# Antibody Fv variants against the flagellar secretion chaperone FliS

The target is FliS from Bacillota: MAPNNAYAQYRENSVYTAAPEDLMLMLYNGLVKFLMQAQMSICDKRIEKAGECIIKAQDIISEFRYTLDRKYEISCQLDLLYDYMHRRLVEANIKKDEEIVKEILGHAKELRDTWENASKLAKQQQKKSADTQMAK

The starting Fv, numbered sequentially along each chain, is: VH: QVQLVQSGAEVKKPGASVKVSCKASGYTFRKYHINWVRQAPGQGLEWMGWIYPKFGLTDYAQKVQGRVTMTADTSTSTAYMDLRSLRSDDTAVYYCARSPRYRSRSGLDVWGQGTTVTVSS VL: DIVMTQTPLSLSVTPGQPASISCKSSQSLIDLFGVNALYWYLQKPGQPPQLLIYEGSNRASGVPDRFSGSGSGTDFTLKISRVEAEDVGIYYCMQELFLPLTFGQGTKVEIK

Backbone model:
């Protein structure tokens, strides 16, 4: 299991996808939402709902993989992480295993928080630049 | 070939709700965002929100947050915008517009014809 | 919210003469990929808006080459090299960098 290195590089290199920043945030939030719903559904023994949510989470992961800009090294490392998450979710759906869902939810939250922080820093930097230009 | 066709004009009283439909054709509906933009008489354009039909995920403008629900039915390639608790300042032409989500970000590249919603006593 | 300010708000142009519309944003529109998330639309009388320019300078399909977009960051310009009767309408700039999507106030272009 080697997903930790991809997280570190993700925080350092924020340019790896052809998707707009707000789309990526929407998808990360959606991924976290569906994984949380899957975890709750397994806990509540709502197996059909759990399966639906896991499949939606896997579809979002596939969307991330589709948007990767393969010319960047970080994109290849992120693809390995996304592949791992997808494969683990296949197993979680077969076994209805709450612990696997919890593991992948942890990865999803870290990815979302890292992206959100990068987006906030970019917005702050762009605001400062515009304020400087308008002050002139 | 690519087109968005909206439902017809509506006249409503304050406090009512309106649901505008937007039927898509000529492209893979579930893979593009549908945006809703309105234009009050003699005024500019105001973005209300968007939906990603593939996942049913939405974002709404703060001004309409809590009063709007955007949905999509991928089996019929139709998006809906439901605006509740209507006020006279909701009188506007309501447009749906698609935006691509891939490499080329061409903005709101295809627009519906617009749906006039009039809110009056 | 990113504020988009257009100038002028109204233009009267002699047919065949150039027109120029400015759009200024309250913050830089350059995304993480170095692309300007700036768009120009034309709303002809009685019609929905139609896309003219995307990502600051690229003409949409079917848009005549007399339309050009330029600028970067916070300052953008739409130029019409020779205004024709069919160019009458209201021109809007829009940003798609951050939600909410926001438009300029519009520039009404008329023929003298």
């Amino acid at each position: 299991m080697a997903p930790n290195n991809a997280y570190a590089q993700y925080r350092e290199n924020s340019v790896y996808t052809a998707a707009p920043e707000d789309l990526m945030l929407m998808l990360y939030n959606g991924l976290v939402k569906f994984l949380m719903q899957a975890q709750m559904s397994i806990c509540d023994k709502r197996i059909e709902k759990a399966g639906e949510c896991i499949i939606k989470a896997q579809d979002i992961i596939s969307e991330f993989r589709y948007t990767l800009d393969r010319k960047y090294e970080i994109s290849c490392q992120l693809d390995l992480l996304y592949d791992y998450m997808h494969r683990r979710l296949v197993e979680a759906n077969i076994k209805k295993d709450e612990e696997i869902v919890k593991e992948i939810l942890g990865h999803a939250k870290e990815l979302r928080d890292t992206w959100e922080n990068a987006s906030k820093l970019a917005k702050q930097q762009q605001k400062k630049s515009a304020d400087t230009q308008m002050a002139k | 070939q690519v087109q968005l066709v909206q439902s017809g004009a509506e006249v409503k009283k304050p406090g009512a709700s309106v649901k505008v439909s937007c039927k898509a054709s000529g492209y893979t509906f579930r893979k593009y965002h549908i945006n809703w933009v309105r234009q009050a008489p003699g005024q500019g354009l105001e973005w209300m929100g968007w939906i990603y039909p593939k996942f049913g995920l939405t974002d709404y403008a703060q001004k309409v947050q809590g009063r709007v629900t955007m949905t999509a039915d991928t089996s019929t390639s139709t998006a809906y915008m439901d605006l509740r608790s209507l006020r006279s300042d909701d009188t506007a032409v309501y447009y749906c517009a698609r935006s691509p989500r891939y490499r080329s970000r061409s903005g709101l590249d295809v627009w519906g014809q617009g749906t006039t919603v009039t809110v009056s006593s | 919210d990113i504020v988009m300010t257009q100038t002028p708000l109204s233009l009267s142009v002699t047919p065949g003469q150039p027109a120029s519309i400015s759009c200024k944003s309250s913050q830089s529109l350059i995304d993480l990929f170095g692309v300007n998330a700036l768009y120009w639309y034309l709303q002809k009388p009685g019609q929905p808006p139609q896309l003219l320019i995307y990502e600051g300078s690229n003409r949409a399909s079917g848009v005549p080459d007399r339309f050009s977009g330029s600028g970067s960051g916070t300052d953008f310009t739409l130029k019409i090299s020779r205004v024709e009767a069919e160019d009458v309408g209201i021109y809007y700039c829009m940003q798609e960098l951050f939600l909410p999507l926001t438009f300029g106030q519009g520039t009404k272009v008329e023929i003298k």

All structures and binding outcomes here are predicted rather than measured.

## Heavy-chain p.Phe55Arg

The first step replaces aromatic Phe55 in CDR-H2 with a charged side chain. The starting design, the initial reference, has no reliable placement on FliS, so its contacts are unknown. The mutation is expected to weaken the complex. The variant cannot be placed either, which leaves the result unexplained.

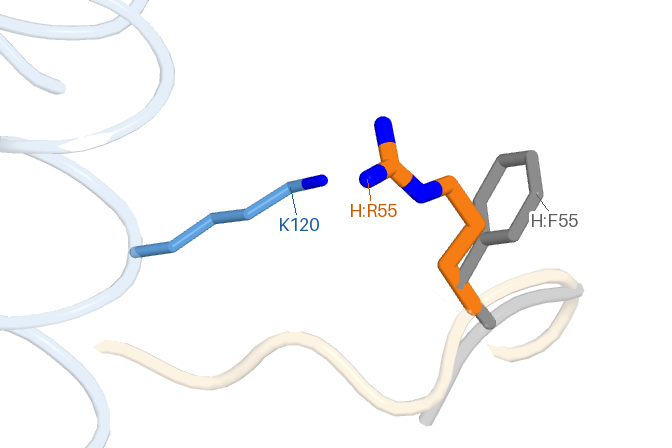
Heavy-chain p.Phe55Arg with target Lys120, the old binder laid onto the new pose (old side chain gray, new orange, target residues blue). In every panel, a dashed line is a polar contact in that particular model; a bond that most other predictions lack is treated as absent in the text.

## Heavy-chain p.Leu57Val and light-chain p.Phe33Gln

This step shortens Leu57 in CDR-H2 and makes position 33 in CDR-L1 polar; neither has known partners. Against the reference, the pair is predicted to give a poorer binder. Its pose remains too uncertain to suggest why.

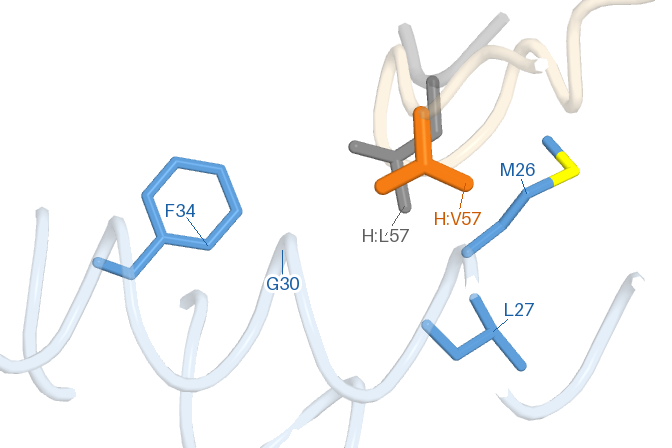
Heavy-chain p.Leu57Val with target Met26, Leu27, Gly30 and Phe34.

## Heavy-chain p.Leu57Val

The same leucine-to-valine mutation is evaluated alone, and the computed effect on binding is unfavorable. No contacts can be assigned, although valine's shorter reach may be a handicap. The starting design remains the reference.

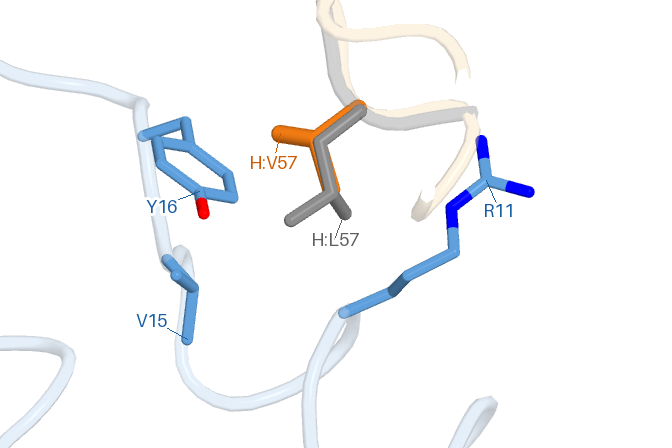
Heavy-chain p.Leu57Val with target Arg11, Val15 and Tyr16, the old binder laid onto the new pose.

## Light-chain p.Phe33Ser and p.Leu99Ile

Serine replaces Phe33 in CDR-L1 and isoleucine replaces Leu99 in CDR-L3, both without established contacts. Together they are expected to strengthen the complex greatly, and the variant becomes the reference.

A defined pose emerges, in which light-chain Ile99 rests against target Asp22 and hydrogen-bonds to it through the backbone, while Ser33 has no stable partner. Removing an obstructive ring or adjusting CDR-L3 could each explain the gain.

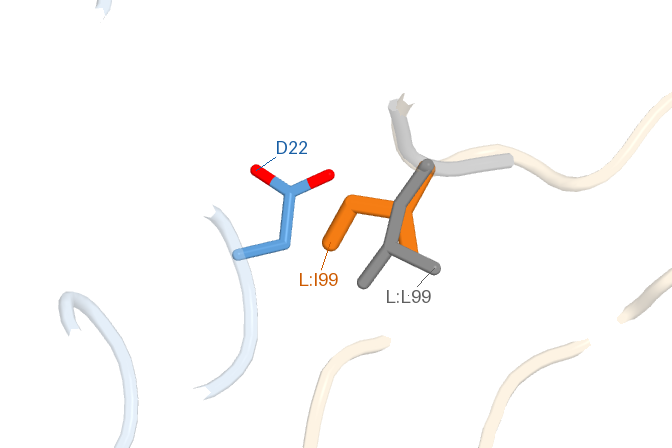
Light-chain p.Leu99Ile with target Asp22.

## Heavy-chain p.Phe55Val and p.Leu57Met

Valine replaces Phe55, which touches target Leu27, Phe34, Asp59 and Ile60, and methionine replaces Leu57, which covers target Met26, Leu27, Gly30 and Phe34. The result is predicted to be a far poorer binder than the reference. The defined pose disappears, perhaps because one smaller and one more flexible side chain fit this largely hydrophobic helical surface badly.

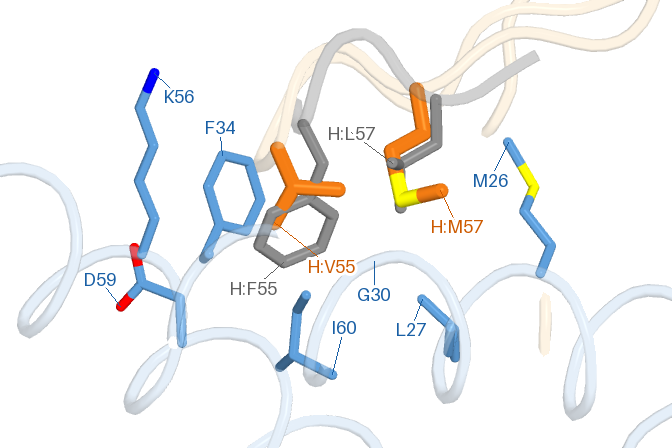
Heavy-chain p.Phe55Val and p.Leu57Met with target Met26, Leu27, Gly30, Phe34, Asp59 and Ile60.

## Heavy-chain p.Tyr52Pro

Tyr52 in CDR-H2 lies against target Leu23, Met26, Leu27 and Glu63, hydrogen-bonding to the last. When proline is evaluated here, the prediction is strongly unfavorable. No credible pose remains. Proline lacks both aromatic ring and hydroxyl, and may also distort the loop.

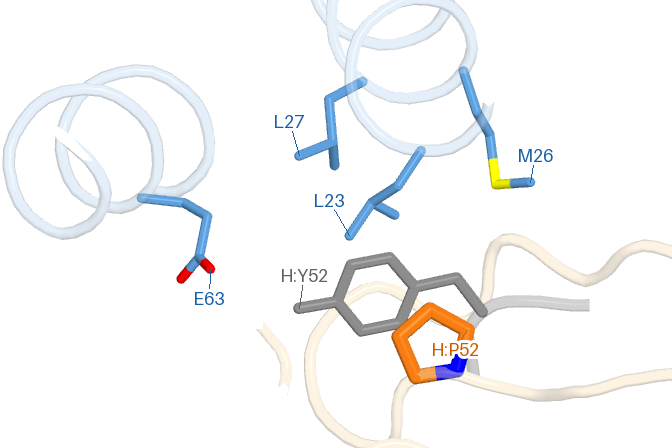
Heavy-chain p.Tyr52Pro with target Leu23, Met26, Leu27 and Glu63.

## Heavy-chain p.Tyr52Phe and p.Arg103Pro, light-chain p.Ile99Leu

This step removes the Tyr52 hydroxyl that bonds to target Glu63, replaces Arg103 beside target Pro20 with proline, and returns Ile99, at target Asp22, to leucine. The combination is expected to weaken the complex considerably.

Heavy-chain Phe52 keeps the hydrophobic contacts but loses Glu63, and Pro103 meets target Tyr66. Light-chain Leu99 touches Asp22 without the backbone bond. The missing hydrogen bonds are a plausible cause, though no single mutation can be blamed.

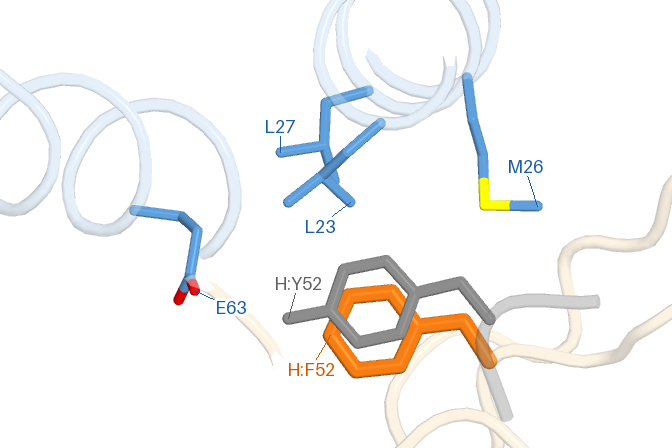
Heavy-chain p.Tyr52Phe with target Leu23, Met26, Leu27 and Glu63.

## Heavy-chain p.Arg101Pro

Arg101 in CDR-H3 forms a salt bridge with target Glu63. Against the reference, proline here is predicted to give a better binder, and it is carried forward.

Pro101 settles against target Leu23, while heavy-chain Phe55 and Tyr102 part from target Phe34 and Tyr66, respectively. Hydrophobic contact and a stiffer loop may outweigh these losses and that of the salt bridge.

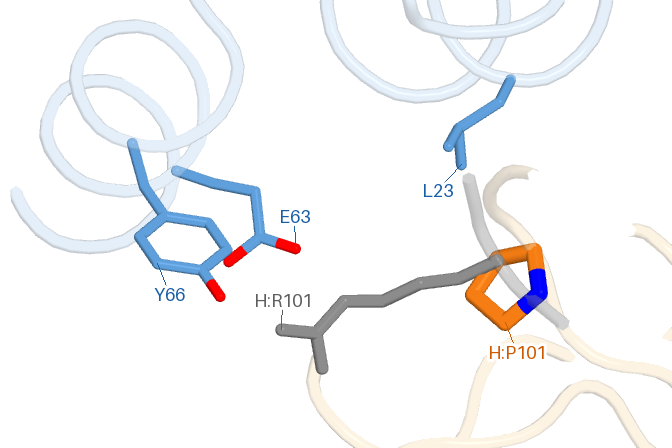
Heavy-chain p.Arg101Pro with target Leu23, Glu63 and Tyr66.

## Heavy-chain p.Tyr102Gly and light-chain p.Leu32Gly

Heavy-chain Tyr102 contacts target Ala19, Leu23, Glu63 and Thr67, with a hydrogen bond to Glu63; light-chain Leu32 only grazes target Ala122. Glycine is evaluated at both positions, and the computed effect is strongly unfavorable.

Gly102 merely brushes target Pro20, and Gly32 target Val15. Heavy-chain His33 and Phe55 also lose target Met26 and Glu63, respectively. Less buried surface and looser loops probably both contribute.

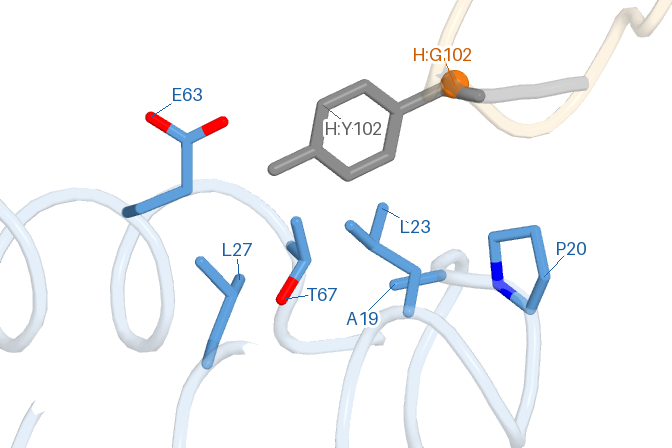
Heavy-chain p.Tyr102Gly with target Ala19, Pro20, Leu23, Glu63 and Thr67.

## Heavy-chain p.His33Leu and p.Pro101Arg, light-chain p.Leu32Phe

In CDR-H1, His33, against target Met26, becomes leucine. Pro101, against target Leu23, reverts to arginine, and Leu32, skimming target Ala122, becomes phenylalanine. The three are expected to strengthen the complex, and all enter the reference.

Heavy-chain Leu33 now meets Leu23, Arg101 regains its salt bridge, and light-chain Phe32 lies against target Glu21 and Ala122. Heavy-chain Tyr52 and Tyr102 gain packing with target Glu63 and Tyr66, respectively, and Arg103 hydrogen-bonds backbone to backbone with target Ala18. Broader coverage may underlie the gain, which belongs to the set as a whole.

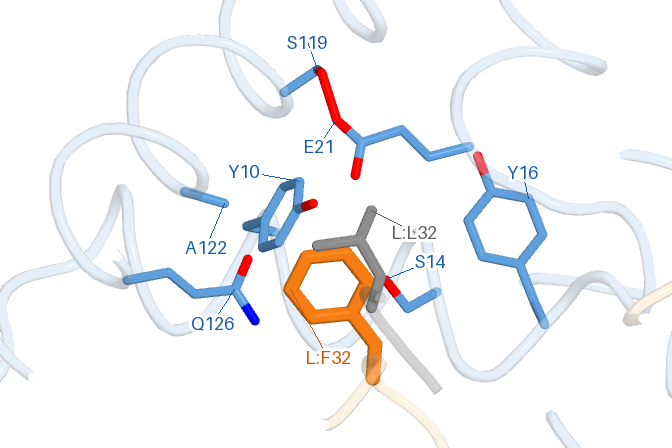
Light-chain p.Leu32Phe with target Tyr16, Glu21, Ser119, Ala122 and Gln126.

## Heavy-chain p.Arg101Tyr and light-chain p.Phe32Gly

Tyrosine replaces Arg101, the salt-bridge partner of target Glu63, and glycine replaces Phe32 at target Glu21 and Ala122. The variant is predicted to bind less well than the reference.

Tyr101 touches target Leu23 and Glu63, but Gly32 makes no lasting contact. Heavy-chain Trp50 loses target Asp22 and Met26, and Leu57 loses target Phe34. A new hydrogen bond between light-chain Thr74 and target Gln133 apparently fails to compensate.

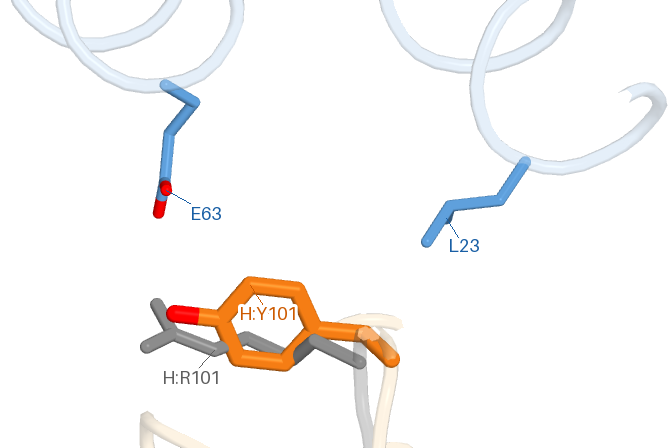
Heavy-chain p.Arg101Tyr with target Leu23 and Glu63.

## Heavy-chain p.Tyr102Gly

Tyr102 now spans target Ala19, Tyr66 and Thr67. Its mutation to glycine is evaluated alone, and the prediction is unfavorable. Only faint contacts with target Ala18, Ala19 and Pro20 remain, suggesting that the ring usefully bridges this target loop and the nearby helix.

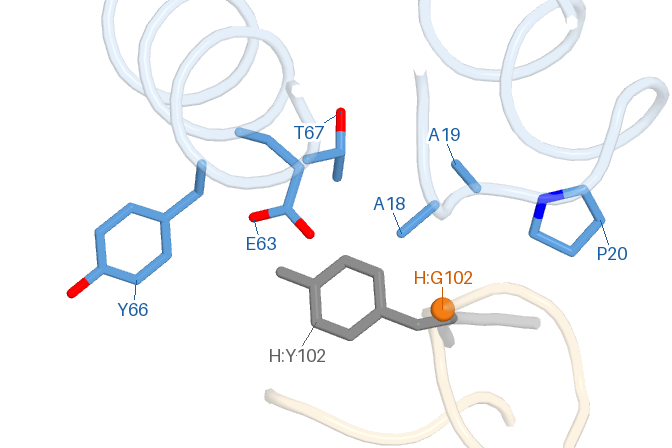
Heavy-chain p.Tyr102Gly with target Ala18, Ala19, Pro20, Tyr66 and Thr67.

## Heavy-chain p.Leu57Tyr and light-chain p.Ser28Ala

Tyrosine replaces Leu57 on the hydrophobic patch around target Gly30, and alanine replaces Ser28, which scarcely reaches target Gln126 and Ala130. The pair is expected to weaken the complex greatly. The Fv can no longer be placed reliably. Crowding by the larger tyrosine seems the likelier cause, though it is not tested alone.

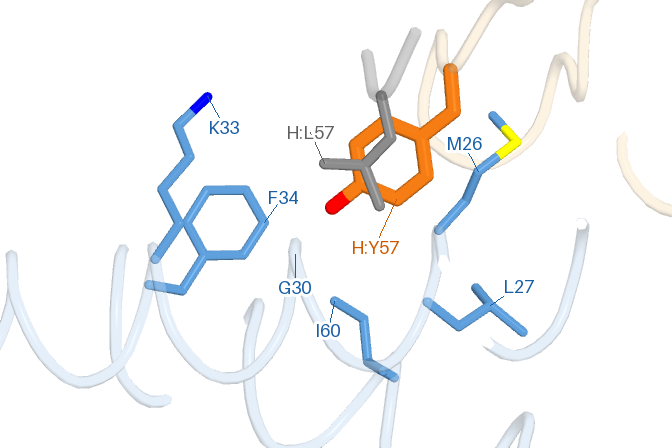
Heavy-chain p.Leu57Tyr with target Met26, Leu27, Gly30, Lys33 and Phe34.

## Heavy-chain p.Leu33Tyr and p.Tyr102His, light-chain p.Ile99Leu

This step enlarges Leu33 at target Leu23, shrinks Tyr102 at target Ala19, Tyr66 and Thr67, and swaps Ile99 for leucine at target Asp22. Against the reference, it is predicted to give a much poorer binder.

Heavy-chain Tyr33 and light-chain Leu99 retain their predecessors' contacts, including the backbone bond. Heavy-chain His102 loses only Ala19, and Phe55 gains target Glu63. These modest changes do not explain so large a decline.

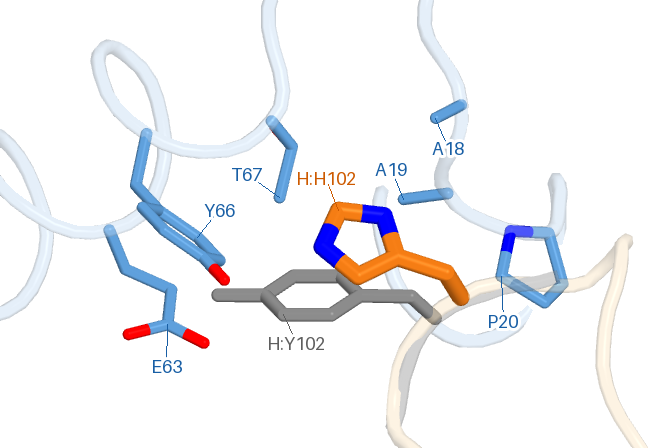
Heavy-chain p.Tyr102His with target Ala19, Glu63, Tyr66 and Thr67.

## The resulting design and its interface

The best design carries heavy-chain p.His33Leu and light-chain p.Leu32Phe, p.Phe33Ser and p.Leu99Ile. Its interface is modelled with confidence, and it is predicted to bind far better than the start.

Its sequence is: VH: QVQLVQSGAEVKKPGASVKVSCKASGYTFRKYLINWVRQAPGQGLEWMGWIYPKFGLTDYAQKVQGRVTMTADTSTSTAYMDLRSLRSDDTAVYYCARSPRYRSRSGLDVWGQGTTVTVSS VL: DIVMTQTPLSLSVTPGQPASISCKSSQSLIDFSGVNALYWYLQKPGQPPQLLIYEGSNRASGVPDRFSGSGSGTDFTLKISRVEAEDVGIYYCMQELFIPLTFGQGTKVEIK

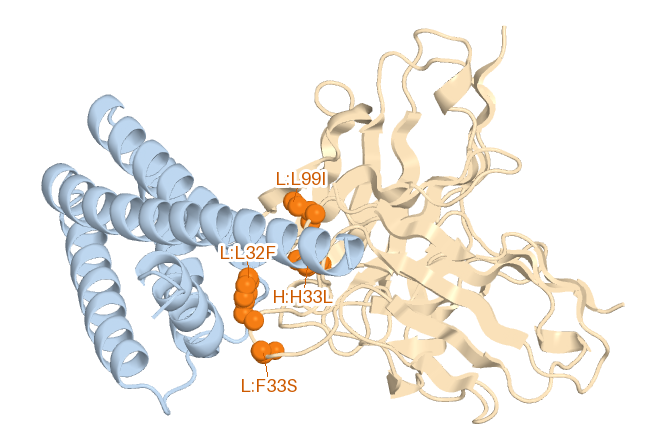
The whole complex, with FliS pale blue, the Fv pale orange and side chains that differ from the start as orange spheres.

The predictions favor hydrophobic coverage of the target helix from Leu23 to Phe34: heavy-chain leucines at 33 and 57, with aromatic Trp50, Tyr52 and Phe55. Beside it, target Glu63 takes the Tyr52 hydroxyl and the positive charges of heavy-chain Lys54 and Arg101, although proline outperforms arginine at 101 in the only isolated comparison. Heavy-chain 102 suits a large aromatic ring.

On the light chain, the favored combination is phenylalanine at 32 and 98 against target Glu21, a small polar residue at 33, and isoleucine at 99 against target Asp22, none tested singly. The predictions argue against proline at heavy-chain 52, arginine at 55, valine at 57 and glycine at 102. From combined mutations only, they also discourage shrinking heavy-chain Phe55, enlarging Leu57 or placing glycine at light-chain 32.